Client: The target is a STAS/SEC14 domain-containing protein from Flavobacteriaceae. Its sequence is: MTIKNSSILNNTHHHYKTNLGDVFFFDHYFIAEFKEGLDIDYSSFEEIHGLIKKHYGNSPFAFIANRINSYSIVLPDAARFNTTFPNCKAYAIIAYSAITEKIYQIENHFFHFNRQIFSNIHEAIIWVESSLHPKK

My starting design is a 79-residue minibinder: MSKEEREPRIFVKDIIYAAAADPRVRRRVKRLIRVFPLISRNKQEAIDEVERLIDEVAGISPEARDNLEFLLSLIKEIQ

Here is the predicted structure of the unmutated complex.
Amino acid sequence: MTIKNSSILNNTHHHYKTNLGDVFFFDHYFIAEFKEGLDIDYSSFEEIHGLIKKHYGNSPFAFIANRINSYSIVLPDAARFNTTFPNCKAYAIIAYSAITEKIYQIENHFFHFNRQIFSNIHEAIIWVESSLHPKK
Amino acid sequence: MSKEEREPRIFVKDIIYAAAADPRVRRRVKRLIRVFPLISRNKQEAIDEVERLIDEVAGISPEARDNLEFLLSLIKEIQ
């Protein structure tokens, strides 16, 4: 389900239409709905990297990938992503197909972030907020 | 067109990279990365090559075998 039809947009946010697709920045996390058929590499992420710096600077943040479209990541570039975002404390994936779930498992071999998979936006938001504010 | 008509081709290289993560089989599996785009013009040739590689790695790396079997299932869906 696209976030565009979700009541979560009633919360304060900034919406950008980037080269990779729609991104929605909230206070401490952002949600991305990337375009169909992309093969995302480190250089193509430059625009979003700039937005992350603008909104969060060096502060802790989380990323939610709402995978309503099929795209891939250039997995050798994961090493660069891992080192570029030490302040990304949670990386949630929302998946709507068994193929996407398998690809998530494959991606876990390359990405070193705190990562989790979900079937809906509500559970993903709960988890990233919990991860940003760990229990005593 | 519906999302169920996704292009399995966009995930092929990801699966090859995953299968190549085990250093014991990495060199064998990485051969697919260089030749697979050429082999994919002939679906049966791609199937044969992946099946051959599954046999080579099955006793060495169960994870690589599982990833290559997933790759094989996706190749069979490609038109």

What is the site like?

Consultant: Target loops supply E36, D39 and the stretch from N69 to V74. Target helices add a largely hydrophobic surface of L75, P76, I99, I103, I106 and F110, along with K102 and H109. The binder meets the site with helices 1 and 4. Every structure and binding change here is computed, not measured. Each trial alters the binder and is compared with the parent, the best design so far.

Client: In helix 1, K13 forms a salt bridge with target D39, I15 touches target I106, and Y17 lies against target P76 and F110. Rate K13V+I15Y+Y17M as a change to binding.

Consultant: Harmful, the prediction says. The variant has no reliable pose. Losing a charge pair or an aromatic ring could matter, as could crowding at position 15, but these effects can't be separated.

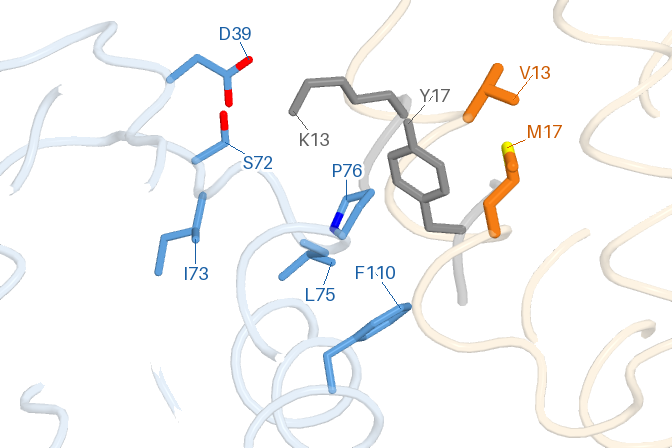
K13V and Y17M are laid onto the parent's pose near target D39, P76 and F110, with old side chains gray, new ones orange and target residues blue. Only one of the repeated predictions is pictured each time, with dashes for its possible hydrogen bonds; the text follows the consensus of the predictions, so the two can differ.

Client: K3 hydrogen-bonds to the backbone of target I68. I10 rests on target S70 and Y71, its backbone bonding to S72. Is K3F+I10Y a tighter or looser binder than the parent?

Consultant: Looser, as modelled, and its placement is uncertain. Phenylalanine cannot make lysine's hydrogen bond, and tyrosine may be too bulky beside the loop.

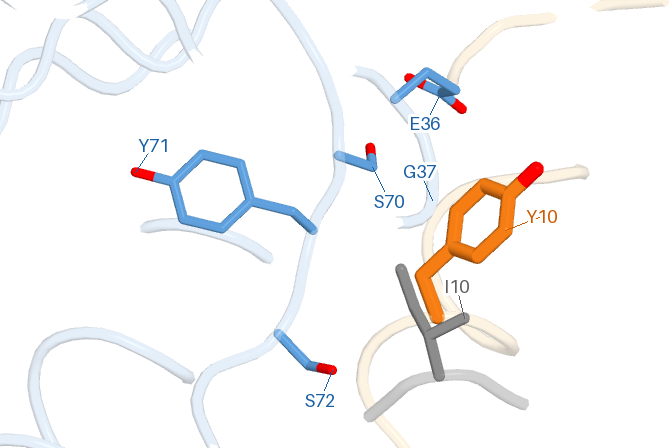
I10Y is shown beside target S70, Y71 and S72.

Client: F11 sits among target Y71, S72, I99 and I103, while F70, in helix 4, meets target K102 and I106. Is F11M+F70L neutral for binding?

Consultant: No, it's predicted to be detrimental. No dependable pose emerges. Both replacements remain hydrophobic, so the broad shape of one or both rings may be what counts.

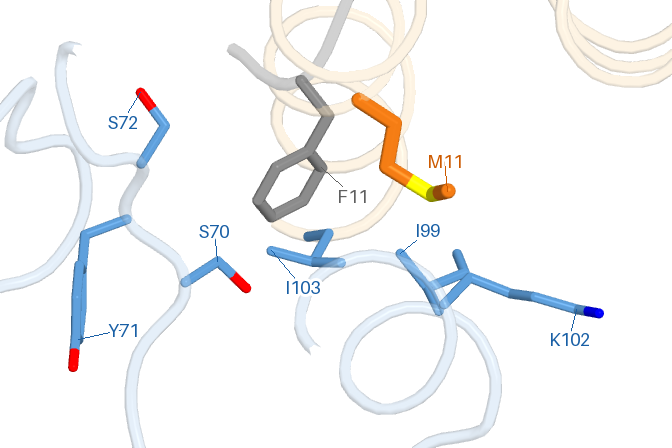
F11M is shown with target Y71, I99 and I103.

Client: R6 grazes target E36, A18 touches target I106, and I10 lies on the target's S70 loop. Does R6Y+I10T+A18F improve binding?

Consultant: No, it makes predicted binding worse. Without a trustworthy pose, the contacts can't explain why. The starting design remains the parent.

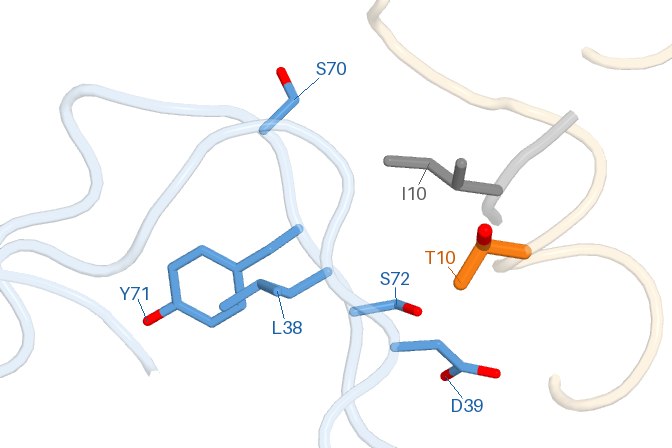
I10T is shown near target D39, S70, Y71 and S72.

Client: D14 lies against target L75, and R6 still just reaches target E36. How would you rate R6I+D14N?

Consultant: Beneficial, by prediction, so it becomes the parent. N14 keeps the L75 contact and hydrogen-bonds to the backbone of target I73. I6 brushes target S70, and K3 loses its bond to target I68. Removing a charge beside a hydrophobic patch plausibly helps, since burying one is costly, though either substitution could be responsible.

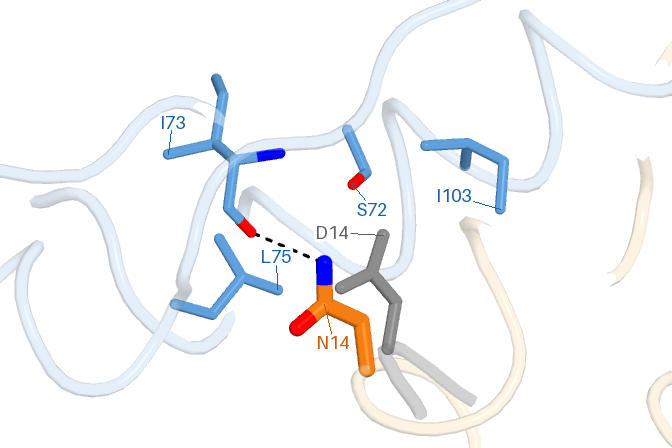
D14N is shown with target I73, L75 and I103.

Client: K3 now has no steady partner. In helix 4, E63 hydrogen-bonds to target H109 and L74 skims target I99. Is K3G+E63R+L74A tighter or looser?

Consultant: Far looser in the prediction, with no settled pose. Glycine may weaken helix 1, arginine may spoil the H109 bond, and alanine may leave a packing gap. This trial can't distinguish them.

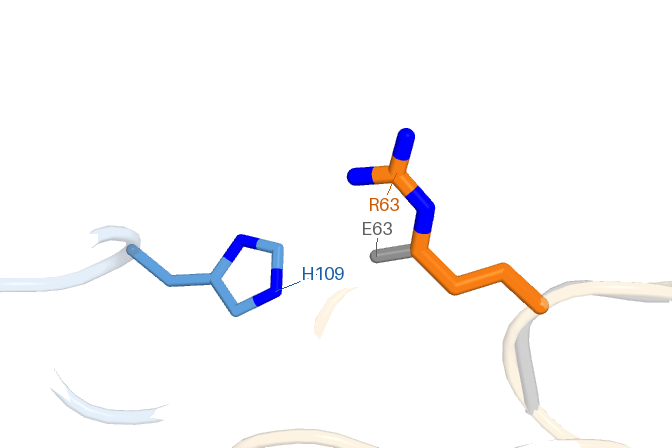
E63R is laid onto the parent's pose beside target H109.

Client: N14 bonds to the backbone of target I73 and touches L75. Is N14T a neutral change?

Consultant: No, it brings a large predicted benefit and is carried forward. The pose shifts, and T14 nestles against target I103 and I106. Binder I6 gains target E36, and E7 gains target S97 and I99, while I10 loses its backbone bond to target S72 and I15 leaves target I106. This lone substitution earns the credit. Threonine's methyl group probably suits the two isoleucines better than an amide does, although the repositioning may contribute too.

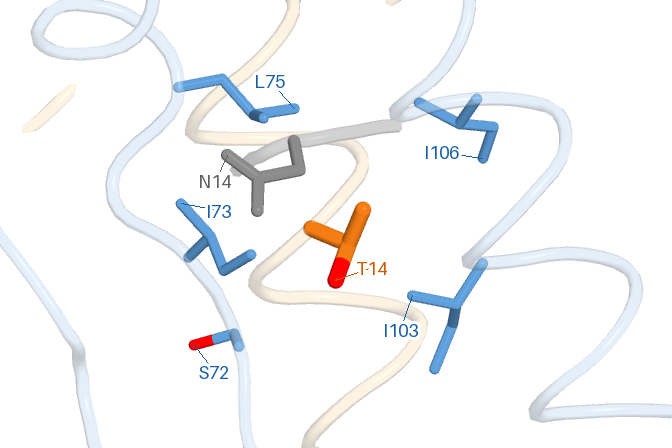
N14T is shown among target I73, L75, I103 and I106.

Client: Now I6 touches target E36, F11 contacts target I99, K102, I103 and I106, and K13 pairs with target D39. Does I6Y+F11Y+K13H improve binding?

Consultant: No, computed binding is far worse. The pose moves, Y11 keeps only I99 and I103, and Y6 and H13 hardly reach their partners. Binder T14 loses target I106, and Y17 loses target D39. A hydroxyl at position 11 may fit poorly among isoleucines, but it isn't tested alone.

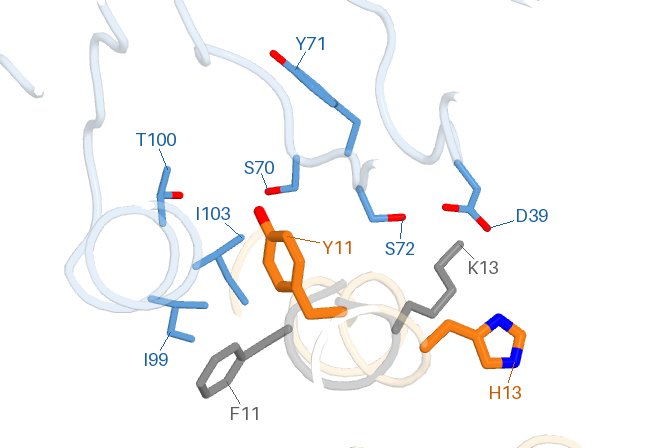
F11Y and K13H are shown with target D39, Y71, I99 and I103.

Client: I10 covers target G37 and S70 through S72, K13 holds target D39, and A18 now meets target F110. Rate I10T+K13G+A18L.

Consultant: Very harmful, according to the model, which gives no convincing pose. Glycine is one suspect, because it removes the salt bridge and tends to destabilize helices, but the cause stays open.

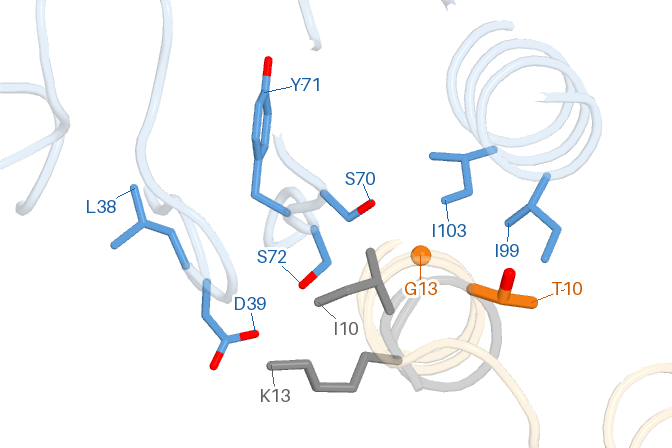
I10T and K13G are laid onto the parent's pose near target D39, S70, Y71 and S72.

Client: E7 hydrogen-bonds to target S97 and leans on I99. Does E7D give a tighter or looser binder?

Consultant: A looser one, as predicted. D7 makes no steady contact and the pose shifts, with I6 moving from target E36 to I99 and F11 losing target K102. Aspartate is one carbon shorter, so in this parent it probably can't reach glutamate's partners.

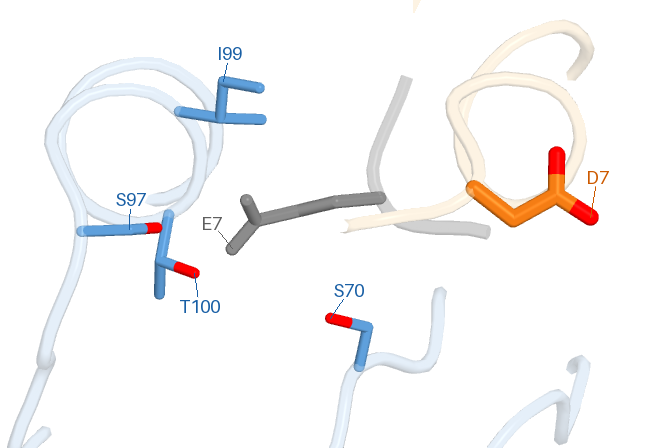
E7D is shown with target S70, S97 and I99.

Client: P8 touches target I99, whereas E4, and I33 in helix 2, have no lasting target contact. Is E4P+P8A+I33Y neutral?

Consultant: No, it's predicted to be beneficial, and it becomes the parent. None of the new residues steadily touches the target. Elsewhere, Y17 gains target I73, N67 gains target I106 and E63 bonds to target H109, while E7 loses target S97 and K13 loses target D39. The effect looks indirect. Proline is better tolerated near a helix's start, so moving it may let helix 1 sit better, though Y33 could also contribute.

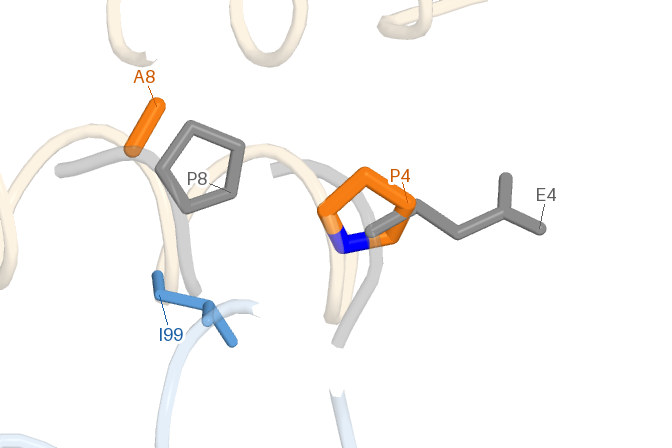
P8A and E4P are shown with target I99.

Client: In this parent, K3 forms a salt bridge with target E36, and I10 touches target G37, Y71 and S72. Does K3R+I10T improve binding?

Consultant: No, it's roughly neutral in the model, so the parent stays. R3 keeps the salt bridge, and T10 hydrogen-bonds to target S70 and, through its backbone, S72. K13 regains target D39, but F11 loses target I99. Gains and losses may cancel.

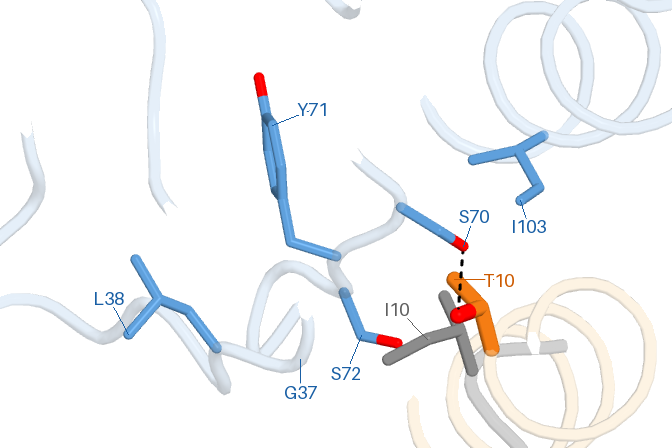
I10T is shown beside target G37, S70, Y71 and S72.

Client: With I10 on those same loop residues and A18 against target F110, how do you rate I10N+A18V?

Consultant: It's expected to be harmful. N10 hydrogen-bonds to target S70 and its backbone, and V18 adds target I106, but Y17 loses target D39 and I73. The new bonds may not repay the cost of taking an amide out of water, or of disturbing Y17.

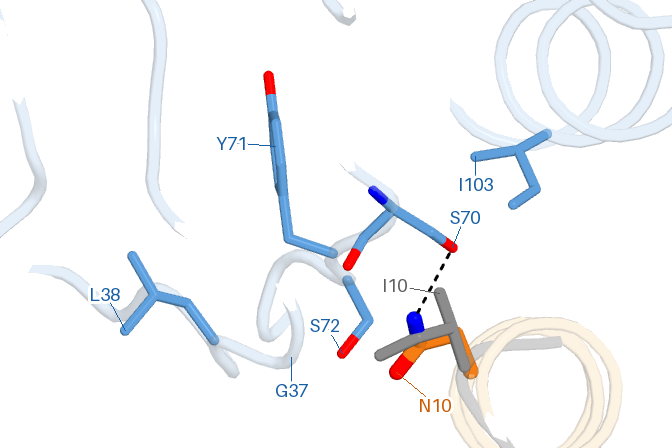
I10N is shown beside target G37, S70, Y71 and S72.

Client: E7 now touches only target I99, and I10 still meets target G37, Y71 and S72. Is E7D+I10V tighter or looser than the parent?

Consultant: Tighter, by prediction, and both substitutions are kept. D7 retains I99 and hydrogen-bonds to target S70, despite sitting near the like charge of target E36. V10 rests on target S70 through S72, K3 also bonds to S70, and A21 reaches target F110. E7D alone hurts an earlier parent, so its value seems to depend on context. The smaller valine or the relocated proline may let aspartate approach the loop.

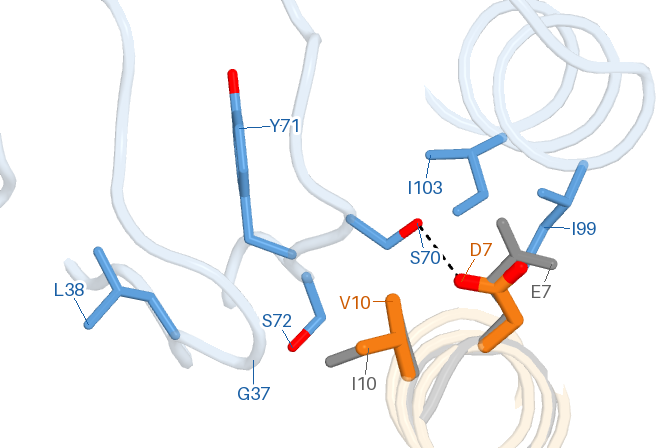
I10V and E7D are shown with target S70, Y71, S72 and I99.

Client: V10 lies along that loop, and E63 bonds to target H109. Is V10H+E63Y neutral as far as binding goes?

Consultant: No, it's computed to be strongly detrimental. H10 hydrogen-bonds with target S72, and Y63 lies against H109 without the former bond. K3 and I6 lose their packing against target E36. Those losses may outweigh the added bonds, but the contacts don't clearly explain so large a drop.

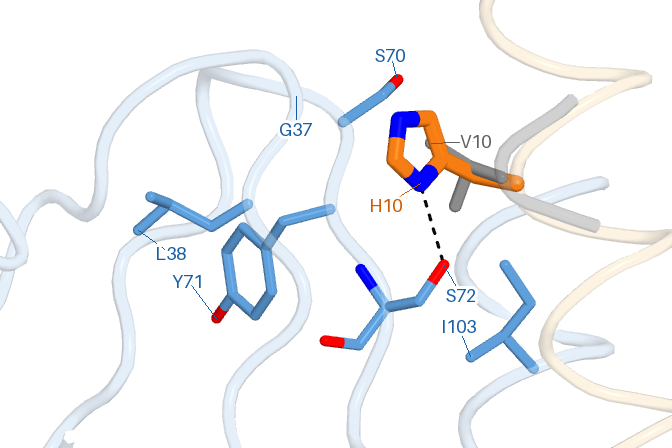
V10H is shown with target G37, S70, Y71 and S72.

Client: E5 has no steady partner, I6 touches target E36, and A18 touches target F110. Does E5Q+I6R+A18L improve binding?

Consultant: No, predicted binding is about the same, and the parent stands. R6 adds a salt bridge with E36, L18 spreads over target I106, H109 and F110, and Q5 stays unengaged. K3 loses its packing on E36, so R6 may partly be competing for the same partner.

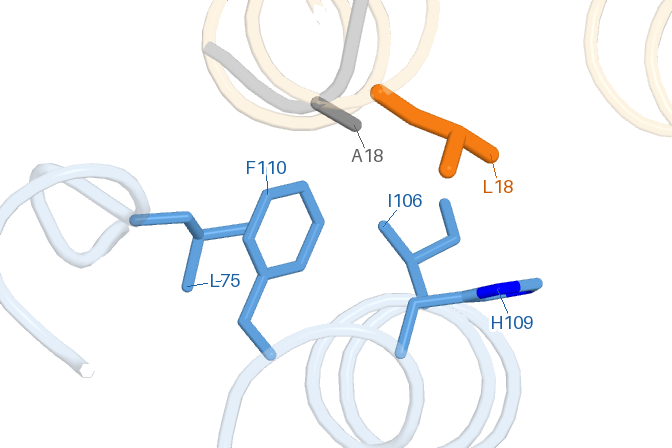
A18L is shown with target L75, I106, H109 and F110.

Client: Which design is best overall?

Consultant: The one carrying E4P+R6I+E7D+P8A+I10V+D14T+I33Y. It has a confidently modelled interface and is predicted to bind far better than the start: MSKPEIDARVFVKTIIYAAAADPRVRRRVKRLYRVFPLISRNKQEAIDEVERLIDEVAGISPEARDNLEFLLSLIKEIQ

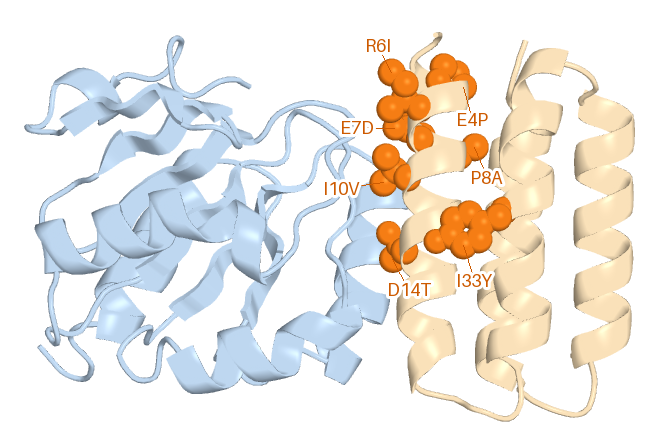
The whole final complex is shown with the target pale blue, the binder pale orange and side chains that differ from the start as orange spheres.

Client: So what does this target want from a binder?

Consultant: The predictions favor a helix that covers the target's isoleucines. The clearest evidence is at binder position 14, where compact threonine meets target I103 and I106. Beside it, F11 spans target I99 to I106, Y17 bonds to target D39 and covers I73 through P76, and A18 and A21 meet target F110. From helix 4, F70 and L74 cover target I99, D66 pairs with target K102, and E63 bonds to target H109.

At the loops, the favored combination is a small hydrophobic V10, D7 bonding to target S70, and a positive residue at position 3 for target E36. Threonine at 10 and leucine at 18 appear tolerable in some combinations.

The predictions lean against rings at position 10, glycine in helix 1, and replacing F11, Y17, E63 or F70, though all of that rests on grouped substitutions. Extra hydrogen bonds and salt bridges don't reliably improve predicted binding, so judge each substitution by how the whole interface settles in its parent.